# Fitting a nanobody to a MliC family protein from Paraglaciecola

This site on the Paraglaciecola MliC family protein poses a mixed chemical problem. Its strands expose leucine and isoleucine beside histidine, tyrosine and glutamate, while its loops offer proline, glutamine and bare glycine backbone. A binder has to cover the greasy parts without stranding polar groups away from water.

Target sequence: MFRFHKKYILLIVSMVLTACGQSTEMTSEQEYYEVTYDCERGQPILVHFYKEQELAELIREGQVTELKQEPSASGYYYTNMKVSIRGKGNELTLEIGRMAAITCRAR

Starting nanobody: QVQLVETGGGLVQAGGSLRLSCATSGFIFNILFSGWYRQAPGKERELVASILRGGTTYYADSVKGRFTISRDNAKNTISLEMNSLKPDDTAVYYCNIVYHGDGRGNNWGQGTQVTVSS

Co-folded model of the target and the binder:
């Protein structure tokens, strides 16, 4: 099940100009898809796909790992050279270093 | 900066129960992952239970069926109900969370000692 979310980052940019000071409020909006996967081994994982920014965030074992999108012949591929996720449809393959790949399925 | 405070540890006889609580400083809307970990002397810290945003839970095999993790977003707390405790459950228990926004850090609580006597 895919959930579409918006992350609102309220950036308060305070330009302290002399004694009068001035605050400029900026809101940035990053659209992402959130998917939860059950994995054949280990804990379930949560992935945020930022398609326009061509990155993904893998939430696993209490850690957030940022992954950059790389070319793929089919489906998607995100990696940081140590950790990768690739997938199509409801399946995701997680690879960590040279460990055996872990197959996960979207809930 | 989010701070985590664990409570509810103590000394209990085997077969007993404890409920651990983890409170966060301030109110956090975007918690993605909440976890309870434990570390016994001479051992590595291990994840015993976790809950993802959306409610998906995980339990280590050694605690499955005996421990229950829950999150109360209104109270801003994460709890671990521990039943049928065994001496092997003796450890310092830590909570941890992952959240969205400026604070994407891996924040650890201070821990609470659980001691199970036979």
């Amino acid at each position: 099940m895919f959930r579409f979310h918006k992350k609102y980052i309220l950036l308060i940019v305070s330009m302290v100009l002399t004694a009068c000071g001035q605050s400029t409020e900026m809101t940035s909006e990053q659209e992402y898809y959130e998917v939860t996967y059950d994995c054949e081994r280990g804990q379930p994982i949560l992935v945020h796909f930022y398609k326009e920014q061509e990155l993904a965030e893998l939430i696993r074992e209490g850690q957030v790992t940022e992954l950059k999108q790389e070319p793929s012949a089919s489906g998607y591929y995100y990696t940081n050279m140590k950790v990768s996720i690739r997938g199509k449809g409801n399946e995701l393959t997680l690879e960590i270093g040279r460990m055996a790949a872990i197959t996960c399925r979207a809930r | 900066q989010v701070q985590l405070v664990e409570t509810g540890g103590g000394l209990v006889q085997a077969g007993g129960s404890l409920r651990l609580s983890c409170a966060t400083s301030g109110f956090i809307f975007n918690i993605l992952f909440s976890g309870w970990y434990r570390q016994a002397p001479g051992k590595e810290r291990e994840l015993v239970a976790s809950i993802l945003r959306g409610g998906t839970t995980y339990y280590a095999d050694s605690v499955k069926g005996r421990f229950t993790i829950s999150r109360d977003n209104a109270k801003n707390t994460i709890s671990l109900e521990m039943n049928s405790l065994k001496p092997d459950d003796t450890a310092v228990y830590y909570c941890n969370i992952v959240y969205h926004g400026d604070g994407r850090g891996n924040n650890w609580g201070q821990g609470t000692q659980v001691t199970v006597s036979s």

All structures and binding effects here are a model's predictions, plausible but unmeasured. Numbering is sequential along each chain and follows no antibody scheme. Each mutant is made from the parent sequence, meaning the best nanobody so far.

1. Tyr58 to Asn, in CDR2, is predicted to bind far worse. The tyrosine lies against target Gln43 and Pro44, and without it the nanobody cannot be placed reliably. Asparagine is probably too small and polar to replace a ring resting on proline.

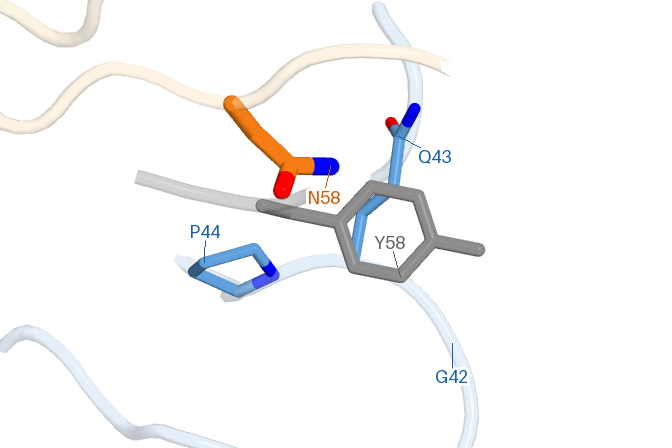
Tyr58 to Asn beside target Gly42, Gln43 and Pro44, with the old side chain gray, the new one orange and target residues blue. Here and below, any dashes link polar atoms that lie close in one sampled model; the discussion ignores those that don't recur across predictions.

2. Val98 to Arg, in CDR3, has a large negative predicted effect. Valine touches target Gly62, whereas the mutant finds no convincing binding mode. A long, charged side chain may not fit so close to the target backbone.

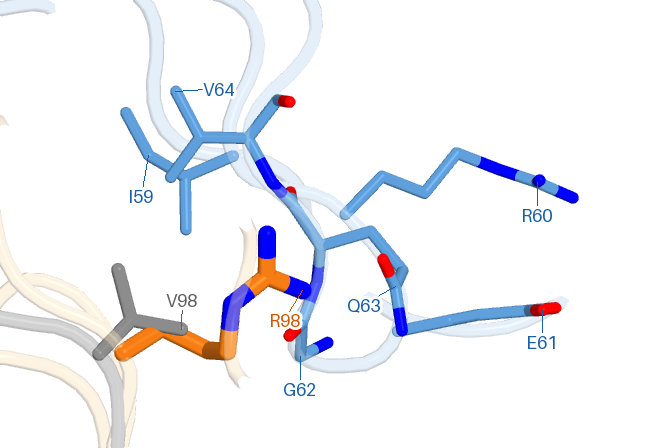
Val98 to Arg, overlaid on the parent's pose, with target Ile59 through Val64.

3. Phe33 to Tyr, in CDR1, is predicted to bind better and enters the parent sequence. The ring still covers target Glu61 and Gly62, and the added hydroxyl hydrogen-bonds to target Gln43, as binder Ser50 now does. Binder Val98 also reaches target Ile59, and binder Arg104 pairs backbones with target Val64, so the benefit may be spread across the interface.

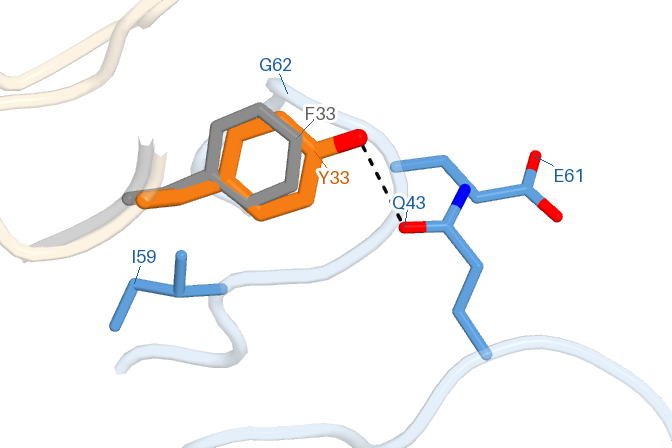
Phe33 to Tyr with target Gln43, Ile59, Glu61 and Gly62.

4. With Arg104 to Tyr, in CDR3, the predicted effect is negative. Tyrosine touches target Val64 and hydrogen-bonds to target Glu57, but the backbone bond to Val64 disappears. Binder Tyr33 and Asn106 lose their bonds to target Gln43 and Gly62, and binder Val98 leaves target Ile59. The new contacts seem to disturb the loop's seating.

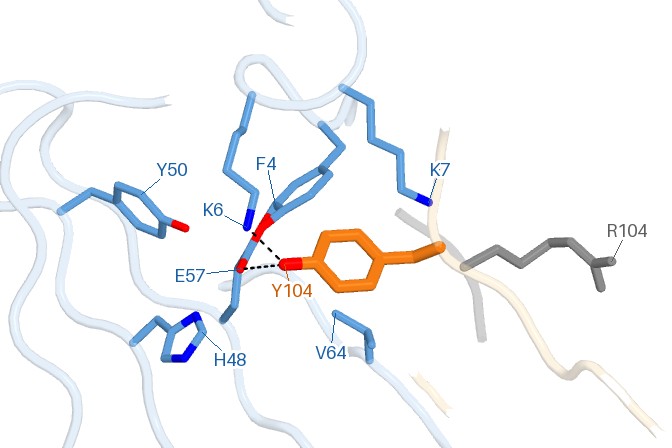
Arg104 to Tyr, with the parent overlaid on the new pose, near target Glu57 and Val64.

5. Tyr33 to Arg together with Arg104 to His is predicted to bind much worse. No dependable pose emerges. Removing the ring from target Gln43, Glu61 and Gly62 is a plausible cause, but the two edits cannot be separated.

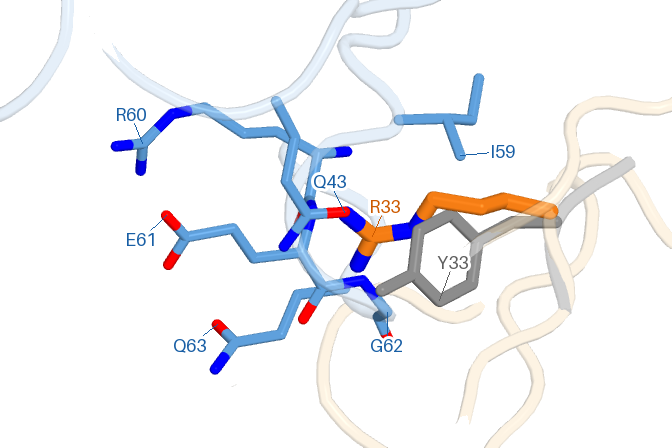
Tyr33 to Arg, overlaid on the parent's pose, with target Gln43, Glu61 and Gly62.

6. Gly103 to Arg, in CDR3, leaves predicted binding about the same and is not kept. Glycine only grazes target Val64, and arginine finds no lasting partner, presumably facing solvent.

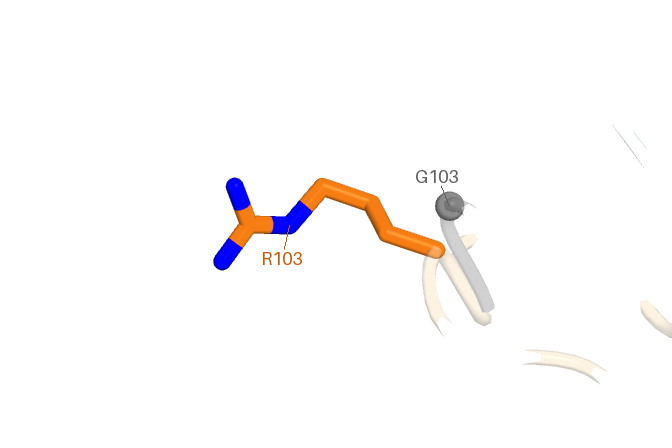
Gly103 to Arg, with no target residue close enough to draw.

7. Combining Leu52 to Met and Arg53 to Ser, in CDR2, has a strongly negative predicted effect. The leucine sits on target Pro44 and Ile45, and the arginine forms a salt bridge with target Glu34. The mutant's placement is uncertain, and altered packing, lost charge or both could be responsible.

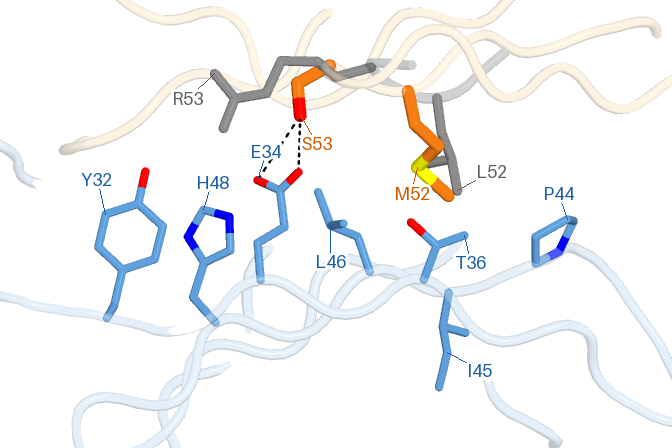
Leu52 to Met and Arg53 to Ser with target Glu34, Pro44, Ile45 and Leu46.

8. His100 to Lys with Gly103 to Arg, both in CDR3, is predicted to bind better, and both edits are carried forward. Histidine simply rests against target Lys7 and Tyr32. Lysine lies along target Ile9, Tyr32 and His48, hydrogen-bonds to His48 and Tyr50, and forms a salt bridge with Glu57. Binder Arg103 hardly meets the target and is neutral alone, so the gain probably comes from lysine's amine reaching this polar cluster.

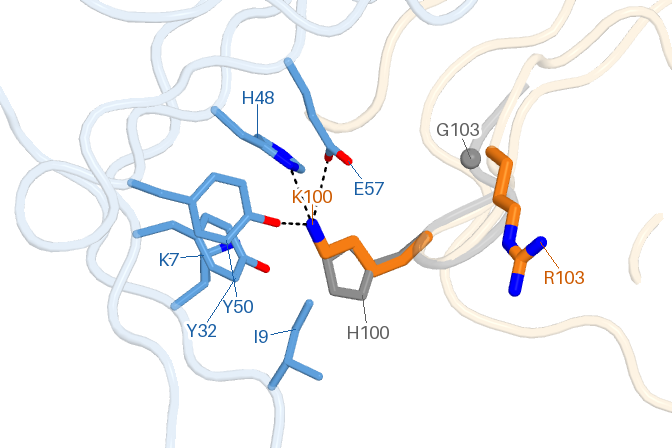
His100 to Lys and Gly103 to Arg with target Tyr32, His48, Tyr50 and Glu57.

9. Leu52 to Phe makes little predicted difference, so leucine stays. The ring keeps target Pro44 and Ile45 and adds Leu46, while binder Tyr33 gains target Ile59. However, binder Leu32 loses target Leu46, and framework Tyr37 loses its bond to the target Glu61 backbone. The extra bulk appears merely to redistribute contacts.

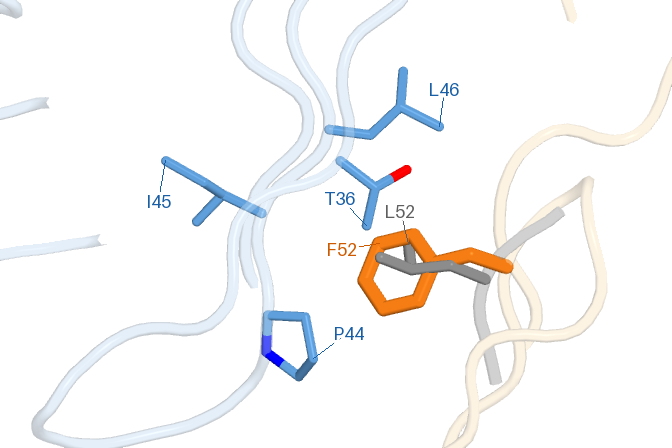
Leu52 to Phe with target Thr36, Pro44, Ile45 and Leu46.

10. For Asn106 to Ser, in CDR3, the predicted effect is neutral, and the parent sequence stands. The backbone bond to target Gly62 goes, as do the bonds from binder Tyr33 and Tyr37 to target Gln43. These look dispensable here, which suggests that mutant 4 suffers more from its losses at target Val64 and Ile59.

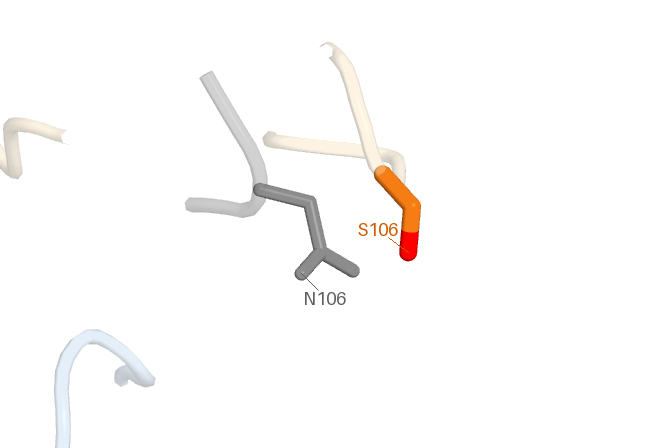
Asn106 to Ser, with the parent overlaid on the new pose and no target residue in range.

11. Leu32 to Ser, in CDR1, is predicted to bind far worse. Leucine covers target Leu46, His48 and Ile59 on the strands, and with serine the complex has no trustworthy arrangement. A small hydroxyl side chain probably leaves this largely nonpolar patch uncovered.

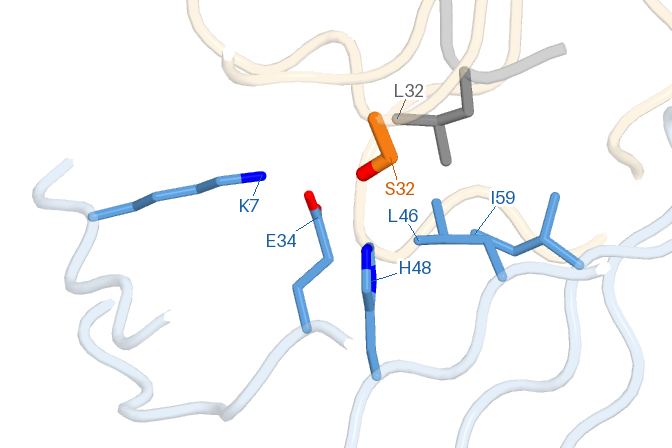
Leu32 to Ser with target Leu46, His48 and Ile59.

12. Leu32 to Ile, paired with Thr57 to Glu in CDR2, is predicted to bind about as well as the parent sequence, and neither edit is kept. Isoleucine holds target Leu46 and Ile59 but loses His48, so hydrophobic character may matter more than exact shape. The threonine only brushes target Pro44, and the glutamate makes no stable contact. Elsewhere, binder Asn106 gains target Gln63 and binder Leu52 loses target Ile45.

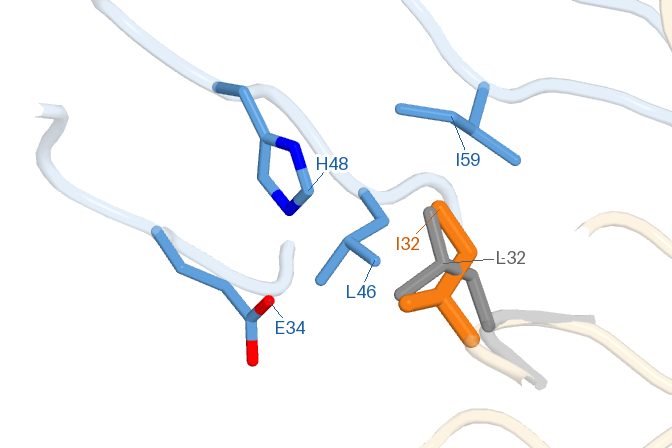
Leu32 to Ile with target Leu46, His48 and Ile59.

13. The predicted effect of Val98 to Lys is strongly negative. Valine by now touches target Ile59 and Gly62, and lysine, like arginine before it, yields no credible pose. Both results suggest a penalty for burying positive charge here.

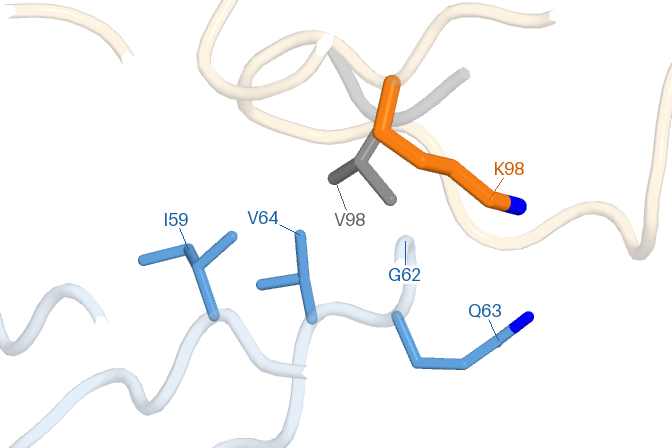
Val98 to Lys with target Ile59, Gly62, Gln63 and Val64.

14. Tyr33 to Asn is predicted to bind much worse. The nanobody docks differently, with asparagine bonding to target Glu31 and touching target Tyr50 instead of Gln43, Glu61 and Gly62. A hydrogen-bonding group without the ring apparently cannot hold the original position.

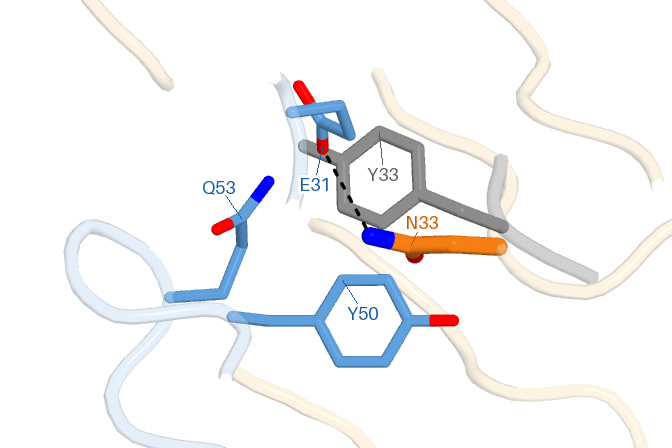
Tyr33 to Asn, with the parent overlaid on the new pose, near target Glu31, Tyr50 and Gln53.

15. Lys100 to Arg plus Arg104 to Tyr has a negative predicted effect. Arginine keeps the links to target Tyr50 and Glu57, but loses His48 and approaches the like charge of target Lys7. Binder Tyr104 again trades the backbone bond with target Val64 for a bond to Glu57, and binder Val98 again leaves target Ile59. Since that edit is unfavorable alone, Arg100's share is unclear.

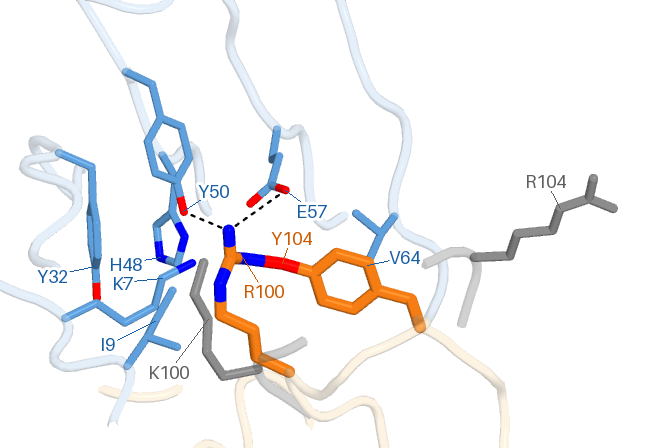
Lys100 to Arg and Arg104 to Tyr with target Lys7, His48, Tyr50, Glu57 and Val64.

16. Thr56 to Val, in CDR2, leaves predicted binding essentially unchanged, and threonine remains. The similarly shaped valine still meets target Pro44 and Arg107, giving up the hydrogen bond to Arg107 while adding target Thr36. Binder Leu32 loses target Leu46. Fit seems to count for more than the hydroxyl.

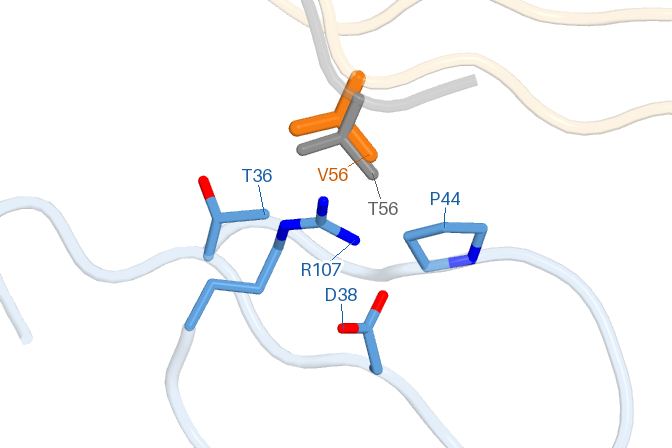
Thr56 to Val with target Thr36, Asp38, Pro44 and Arg107.

17. Val98 to Leu is predicted to bind better and joins the parent sequence. Leucine retains target Ile59 and Gly62 and extends to Gln63 and Val64. Binder Tyr37 loses its bonds to target Gln43 and Glu61, and binder Tyr33 its packing against Gln43. Wider coverage by an uncharged side chain probably outweighs these losses.

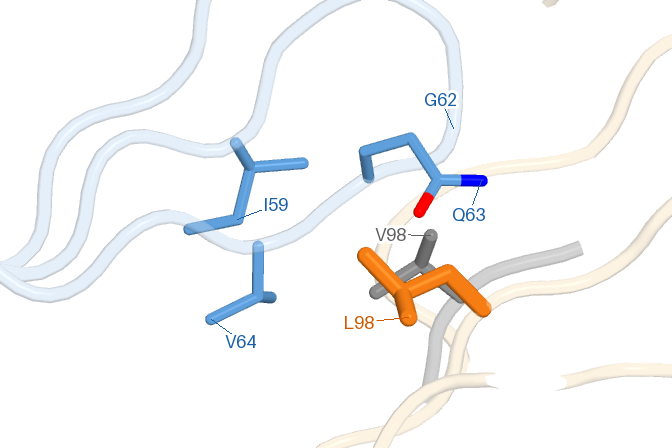
Val98 to Leu with target Ile59, Gly62, Gln63 and Val64.

18. With Arg53 to Gly, the nanobody is predicted to bind worse. Arginine hydrogen-bonds to target Tyr32 and pairs with target Glu34, while glycine makes no persistent contact. Losing those polar links is the likely cost, perhaps along with a floppier loop.

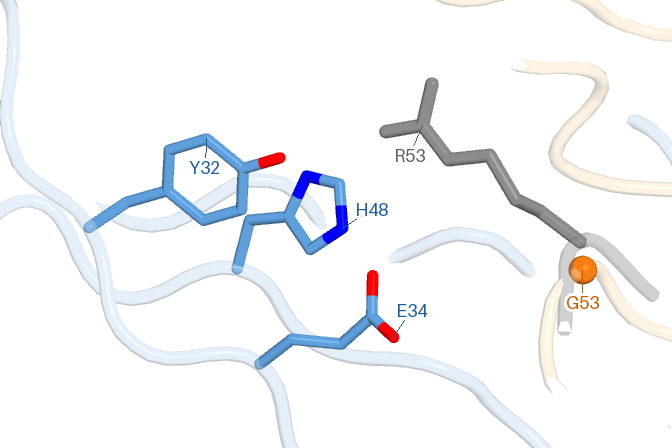
Arg53 to Gly with target Tyr32, Glu34 and His48.

The best design overall is mutant 17, which carries Phe33 to Tyr, Val98 to Leu, His100 to Lys and Gly103 to Arg. It is predicted to bind far better than the starting nanobody, with a confidently modelled interface.

Final sequence: QVQLVETGGGLVQAGGSLRLSCATSGFIFNILYSGWYRQAPGKERELVASILRGGTTYYADSVKGRFTISRDNAKNTISLEMNSLKPDDTAVYYCNILYKGDRRGNNWGQGTQVTVSS

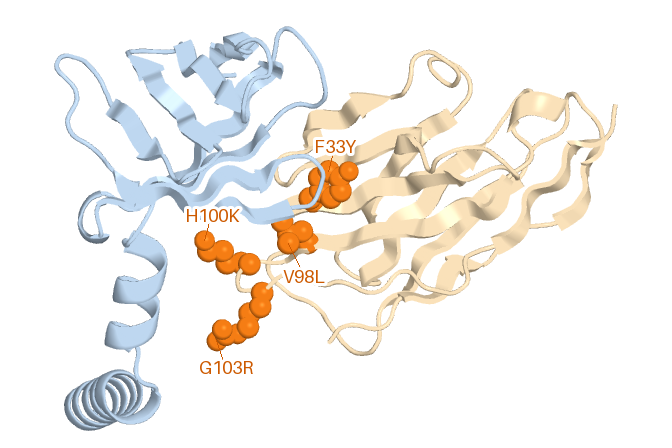
The final complex, with the target pale blue, the binder pale orange and side chains that differ from the start as orange spheres.

The predictions favor a hydrophobic center with matched polar groups around it. Binder positions 32 and 98 suit aliphatic side chains, the first over target Leu46 and Ile59, the second over Ile59 and Gly62 through Val64. Binder position 52 accepts leucine or phenylalanine against target Pro44 and Ile45. Tyrosine is favored at binder positions 33 and 58, where the rings cover the target's Glu61–Gly62 and Gln43–Pro44 loops.

Positive charge is favored where an acid awaits it, with binder Arg53 at target Glu34 and binder Lys100 at target Glu57, His48 and Tyr50. Binder positions 56, 57, 103 and 106 tolerate the edits tried. The predictions argue against positive charge at binder position 98, small polar residues at 32, 33 or 58, removing the side chain at 53, and a tyrosine at 104, which gives up backbone pairing with target Val64.